The surface covered by this nanobody is mostly a stretch of beta strands, edged by loops, on a galectin from Microcaecilia unicolor. It is rich in arginines and acidic residues, with a tryptophan and a tyrosine offering flat rings to pack against.

The target sequence is: MATDSRISVDHRLNGILIPHSIVTILGKIKPDPDRLGIDFRKDNRNICFHFDVRFKGSKKIVCNNLKDDVYGIEEIKSDISPFSPGKTFKIDIECMEDCFKVSVDDNYLLTFNARMKPLKDINHINIWGDIEFSGCLITLK

The starting nanobody is: QLQLVESGGGLVQAGGSMRLSCAASRNVFYLVVGWHRQAPGKQRELVAKIDFYGTYYADSVKGRFTISRDNTKNTVYLQMNSLKVEDTAVYYCAAAYPGDGQYYWGQGTQVTVSS

Here is the predicted structure of the unmutated complex.
Amino acid sequence: MATDSRISVDHRLNGILIPHSIVTILGKIKPDPDRLGIDFRKDNRNICFHFDVRFKGSKKIVCNNLKDDVYGIEEIKSDISPFSPGKTFKIDIECMEDCFKVSVDDNYLLTFNARMKPLKDINHINIWGDIEFSGCLITLK
Amino acid sequence: QLQLVESGGGLVQAGGSMRLSCAASRNVFYLVVGWHRQAPGKQRELVAKIDFYGTYYADSVKGRFTISRDNTKNTVYLQMNSLKVEDTAVYYCAAAYPGDGQYYWGQGTQVTVSS
């Protein structure tokens, strides 16, 4: 029986995100990964920002939201090149009322326009997938 | 292609218990798995949901139903306690990968609660 070392880490925010807050996620991608995900959640049924790196199949990054258990329209980036099996990573997500700006290893990756507001309703950051998690730092500005 | 097979339904007396199983053809860790039910003449409704983040229950079943999963068996369970006649329905297992709009559905299993 293979040991499933996939993780799901929940970081509670209690409404502390303000515009220009930066969420920094540090880790290492496992050697044979399937998914790396980061969810900015209001609650169990509502995700304000779903960031989803898919390593298998049509390799892509999918960004979306979840409202009352219904996913919105996918925004797809077809190139996952910042994310490689076995590679360490630093993901920075700058949180604004109108968007989320994602950088990986200090290089701009994408912007996701906010569909669900206000920013302060985000109560959880859930980091999950086929990674070794090192840390999550929130810089409030 | 993800396939889902429900089992465990049947006839039960009000106040009784029953456990439904949903066997998946692939690992369930990343799957968002829900139990839905449809009573005669009514719309299909989400009863309970489980994923790697947590669980959700409809108000009508809170405290009576428990959803769980066994990743080693690729199976999701719905434990239904204190059953009521109004719980009578066809129960469907449905699953989706996170971020996807496509749901995969089982064929359903009948639960009948007699007074």

Residues are numbered sequentially along each chain, without an antibody numbering scheme. All structures and outcomes here are computed, so each verdict comes from a prediction rather than an experiment. Each step modifies the baseline, meaning the best design so far.

What does G99I do in the binder's CDR3, where the glycine backbone hydrogen-bonds to target N64 and Y71? It is predicted to impair binding severely. The variant has no reliable placement on the target, possibly because a branched side chain cannot fit where the backbone approaches so closely.

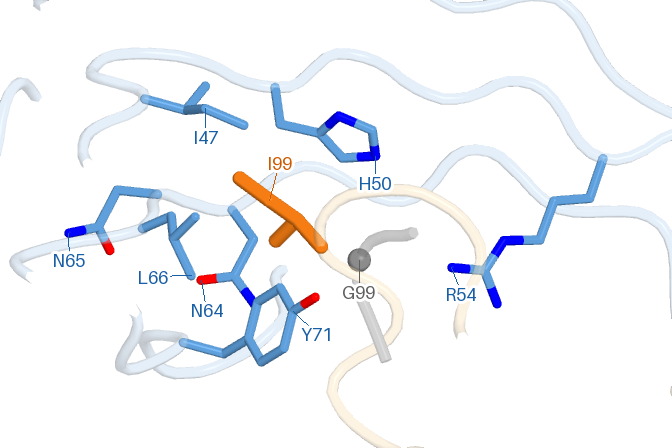
G99I is shown near target H50, N64 and Y71, with the old side chain in gray, the new one in orange and target residues in blue. Dashes in these pictures mark polar contacts in a single prediction; the text goes by what most predictions agree on, which may be fewer bonds.

How about Y53N and Y56K in CDR2? Binder Y53 lies against target R41, N44 and N126 and hydrogen-bonds to H124, while binder Y56 rests on target R45. Together the substitutions are predicted to impair binding greatly, and the complex becomes uncertain. Losing two rings that lie against arginines may be the cost, though their shares cannot be separated.

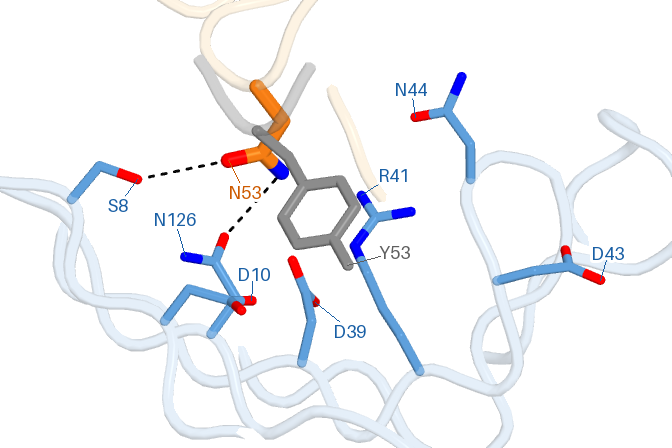
Y53N is shown with target R41, N44 and N126.

What if Y53Q, at that same CDR2 contact, is paired with Y30I in CDR1? Binder Y30 touches target R6, D34, R35, W128, G129 and D130, hydrogen-bonding to the last. Predicted binding falls sharply, with no dependable structure to inspect. Again two aromatic rings are gone, and their replacements probably cover less of the surface.

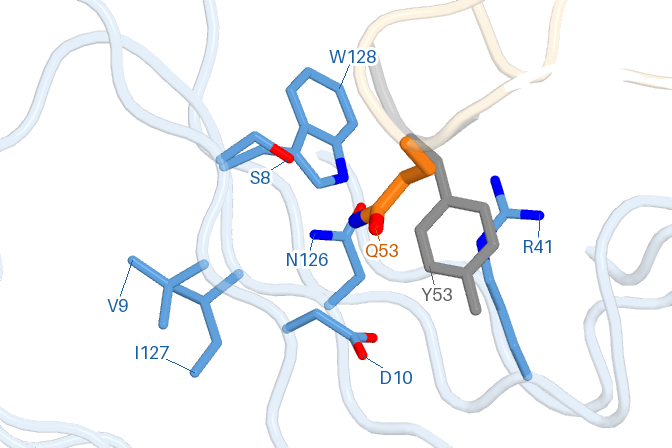
Y53Q is laid onto the earlier design's pose, near target D10, R41 and N126.

What comes of combining F29P, Y30H, Y97N and G99A? Besides the contacts of binder Y30 and G99, this involves F29, which leans on target R6, and CDR3's Y97, which grazes target R35. The set is predicted to impair binding heavily. No trustworthy pose emerges, so reduced CDR1 packing and crowding at position 99 are only possible explanations.

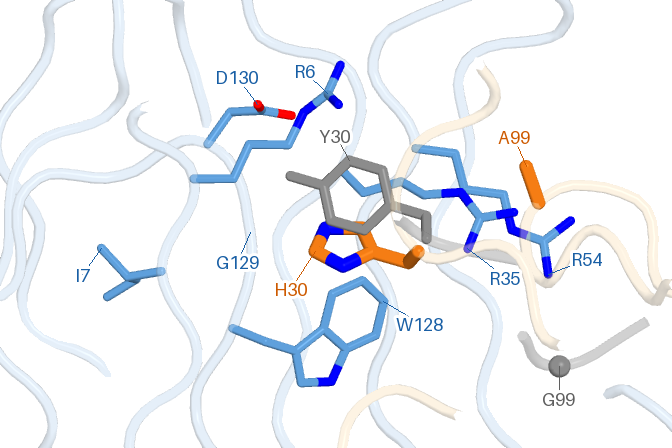
Y30H and G99A are overlaid on the earlier pose, with target R6, R35, R54 and W128.

How does the binder take Y53D, P98E, G99Y and D100Q? Alongside Y53 and G99, this replaces P98, which sits on target W128 and hydrogen-bonds through its backbone to target R35 and R54, and binder D100, which forms a salt bridge with R54 near the target's like-charged E74. A large loss of binding is predicted. The binder's position is unresolved, perhaps because three consecutive CDR3 contacts and a CDR2 ring change at once.

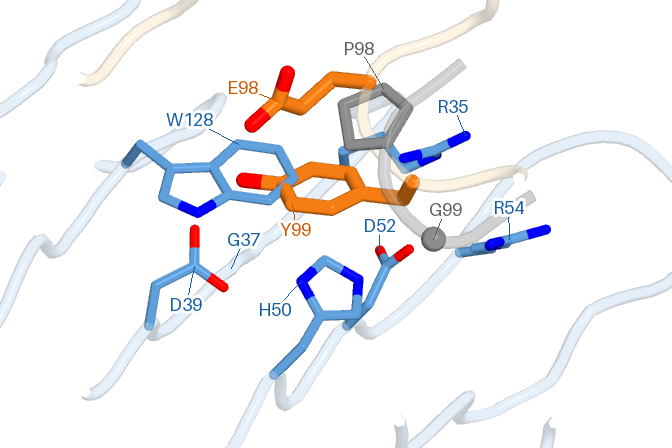
G99Y and P98E are placed on the earlier pose, near target H50, R54 and W128.

What happens with D51T and D100E, which replace aspartates paired with target R41 and R54, respectively? Predicted binding is essentially unchanged, and the baseline stays. In CDR2, T51 makes no lasting contact, while the longer E100 reaches both target R35 and R54. That gain may offset the lost salt bridge and the loss of some contacts at binder Y53 and G99.

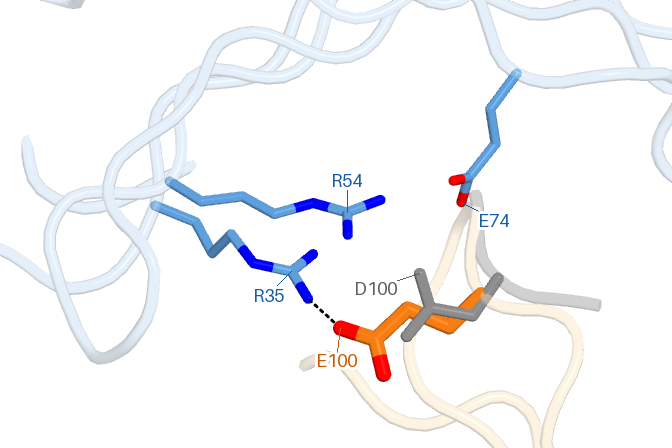
D100E is shown with target R35, R54 and E74.

What does Y56D do alone, replacing the ring that rests on target R45? It is predicted to impair binding. An acid beside an arginine looks attractive on paper, but no convincing complex results. The likely lesson is that R45 is better served by a broad ring against its flat guanidinium group than by a short, charged side chain.

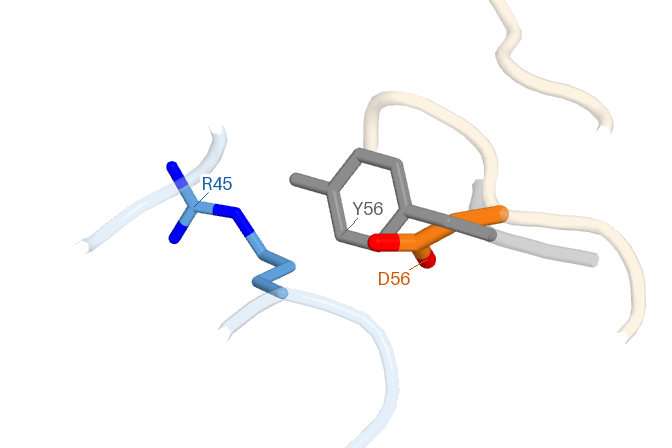
Y56D is shown beside target R45.

And G99V, at the glycine whose backbone bonds to target N64 and Y71? Valine is predicted to impair binding drastically, leaving no reliable pose. With isoleucine, that makes two single substitutions suggesting that this position lacks room for a branched side chain or needs a backbone shape that glycine adopts easily.

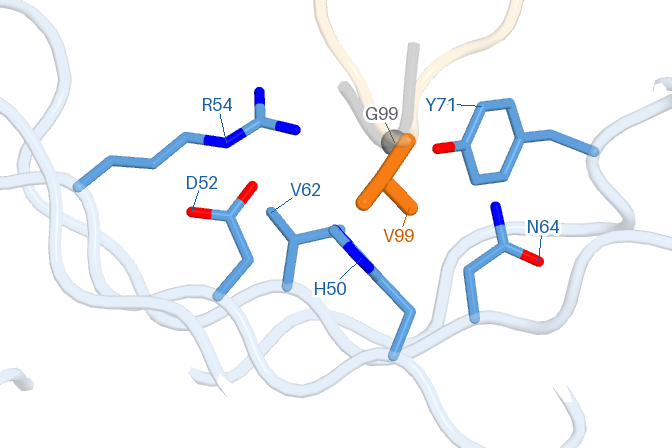
G99V is laid onto the earlier pose, among target H50, R54, N64 and Y71.

What follows from Y30F and G101S? Binder Y30 combines broad packing with hydrogen bonds to target D130, whereas G101 in CDR3 has no stable partner. The pair is predicted to improve binding, and both substitutions enter the baseline.

Binder F30 still lies on target R6 and W128 but gives up the other contacts, and S101 only brushes target Y71. Backbone bonds from CDR3 to target R54 and N64 also disappear. The contacts do not explain this gain.

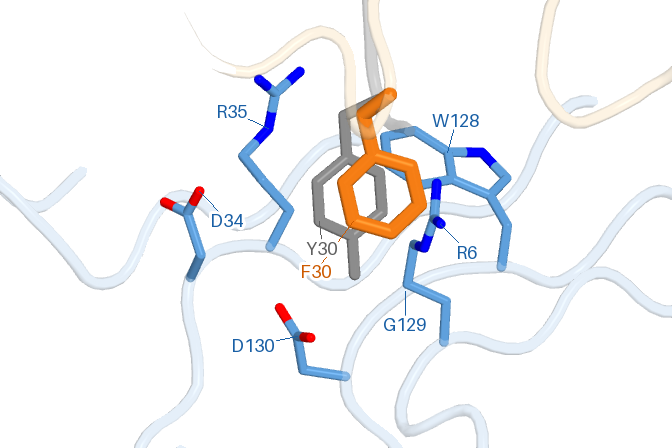
Y30F is shown with target R6, W128 and D130.

What about rewriting CDR3 with A96Q, Y97E, P98L and D100E? In the baseline, A96 and Y97 make no steady contact, P98 meets target R35 and W128, and D100 pairs with target R54. This is predicted to improve binding, so all four carry forward.

The binder shifts its pose. Its Q96 now lies on target Y71, and its E97 forms a salt bridge with target R35. Binder L98 touches target H50 and W128 and bonds to R54 through its backbone, while E100 keeps the R54 salt bridge. An extra acid facing these arginines plausibly helps, but no single substitution can take the credit.

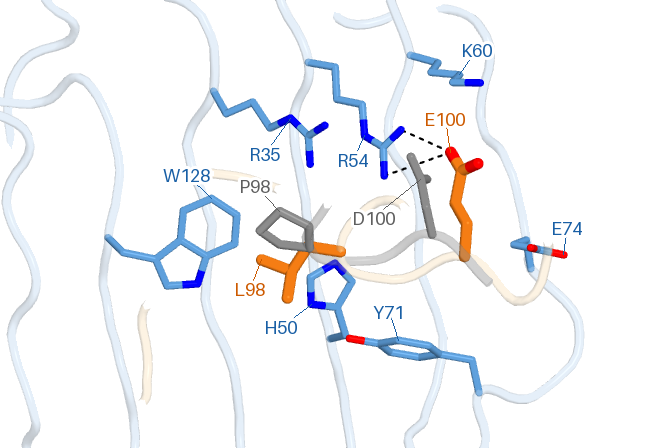
P98L and D100E are shown with target H50, R54, E74 and W128.

Where do F30Y, D51N, F52P and Q96N lead? Binder F30 covers target R6, D34, R35 and W128, and binder D51 now has no regular partner. In CDR2, F52 rests on target W128, while CDR3's Q96 rests on target Y71. The combination is predicted to impair binding and is dropped.

Binder Y30 regains a hydrogen bond to target D130, and the P52 backbone bonds to target S8. However, position 52 no longer covers W128, N96 scarcely reaches target Y71, and binder S101 loses its hydrogen bonds to target E74. These losses may outweigh the new bonds.

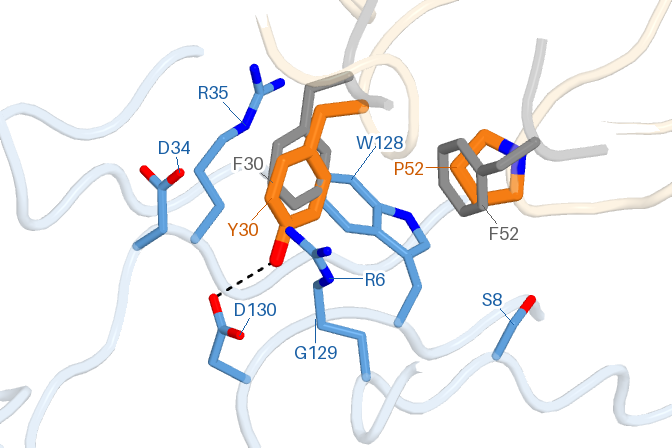
F30Y and F52P are shown with target R6, S8, W128 and D130.

How do F30L, V32Y, E97R and S101D fare? Near the binder's F30 patch, V32 lightly touches target Y71, while E97 pairs with target R35 and S101 bonds to target E74. The prediction is a steep drop in binding, without a credible pose. Repulsion is a reasonable suspect, since the baseline geometry would put arginine beside R35 and aspartate beside E74.

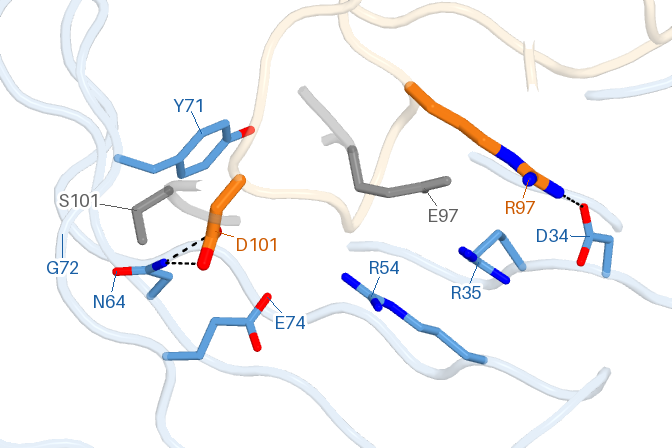
S101D and E97R are overlaid on the earlier pose, near target R35, Y71 and E74.

What does Y53N do by itself, now that the tyrosine lies against target D39, R41 and N126 and hydrogen-bonds to D39? It is predicted to impair binding. The asparagine makes a hydrogen bond to target N126 but does not reproduce the packing, which suggests that the ring's size matters here.

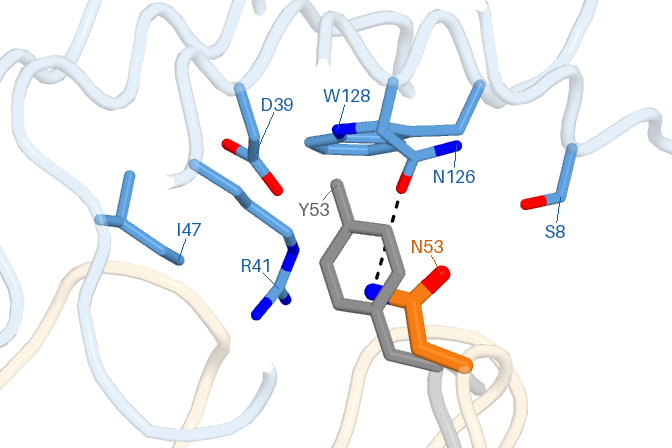
Y53N is shown with target D39, R41 and N126.

What about L98G, which removes the side chain touching target H50 and W128? This substitution is predicted to improve binding and joins the baseline. Glycine keeps the backbone bond to target R54. Elsewhere, binder F30, K49 and F52 gain packing against target G129, D69 and S8, respectively, though binder Y53 leaves target D39 and S101 loses one bond to target E74. A smaller, more flexible residue may let the other loops settle closer.

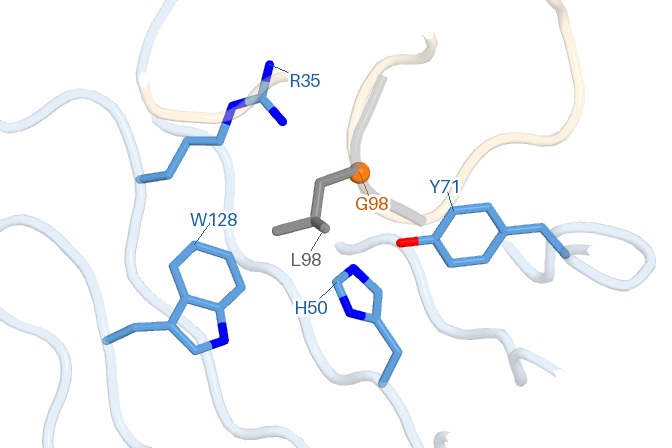
L98G is shown with target R35, H50, Y71 and W128.

What if F30Y and G98P restore two starting residues? Binder F30 currently spans target R6, D34, R35, W128 and G129, and the G98 backbone bonds to target R54. The reversal is predicted to impair binding. Those contacts survive and Y30 adds hydrogen bonds to target D130, but binder K49 loses its packing on target D69, and framework N71 loses a bond to target D4. The local contacts give no clear cause, although a stiffer CDR3 might alter the overall fit.

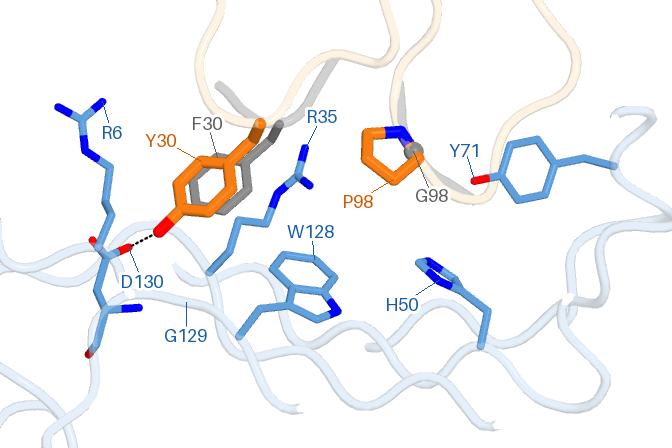
F30Y and G98P are shown with target R35, H50, W128 and D130.

What is the effect of G99K and S101R, where the binder's backbone bonds to target N64 and Y71 from position 99 and to target E74 from position 101? They are predicted to impair binding severely. No reliable complex is modelled, but a long side chain at 99 would fit the crowding suspected earlier, and the arginine may contribute too.

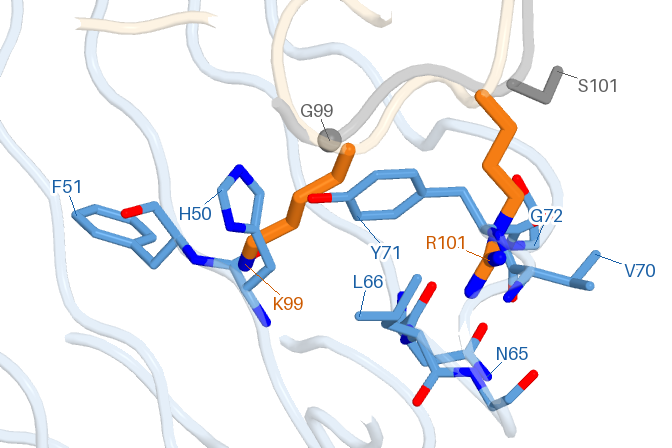
G99K and S101R are laid onto the earlier pose, near target H50, L66 and Y71.

The best design is the baseline reached with L98G, and it is predicted to bind far better than the start, with a confidently modelled interface. Relative to the starting nanobody, it carries Y30F, A96Q, Y97E, P98G, D100E and G101S.

Its sequence is: QLQLVESGGGLVQAGGSMRLSCAASRNVFFLVVGWHRQAPGKQRELVAKIDFYGTYYADSVKGRFTISRDNTKNTVYLQMNSLKVEDTAVYYCAAQEGGESQYYWGQGTQVTVSS

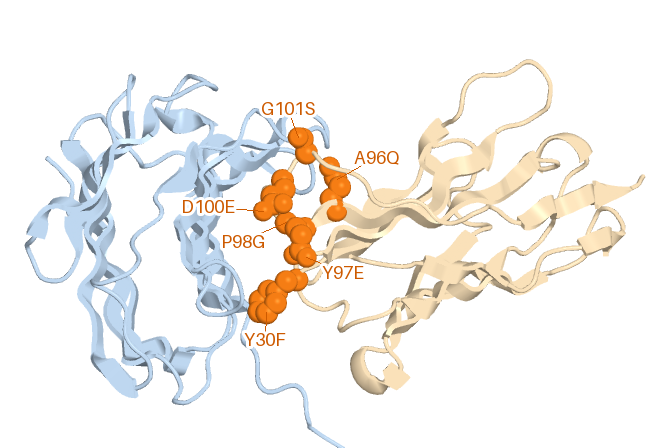
The whole final complex shows the target in pale blue and the binder in pale orange, with side chains that differ from the start as orange spheres.

Against this target, the predictions favor aromatic rings in CDR1 and CDR2. Binder F29 and F30 cover target R6, F30 and F52 share target W128, Y53 lies on target R41 and N126, and Y56 lies on target R45. Single substitutions support the tyrosines at 53 and 56. Designs with phenylalanine at 30 come out ahead in each comparison with tyrosine, though always alongside other changes. Binder K49 adds a salt bridge to target D69 but is never varied.

In CDR3, they favor a compact, acidic loop. Glycines at 98 and 99 offer backbone hydrogen bonds to target R54, N64 and Y71. On either side, binder E97 pairs with target R35 and E100 with target R54 and K60, while the neutral, polar Q96 and S101 meet target Y71 and E74.

The predictions argue against trading the CDR2 tyrosines for short polar residues and, above all, against adding bulk at 99. Positive charge in CDR3 also looks unpromising, although it appears only in combined substitutions. Extra contacts at one residue are no guarantee of better predicted binding, so each side chain is best judged by how the whole interface fits around it.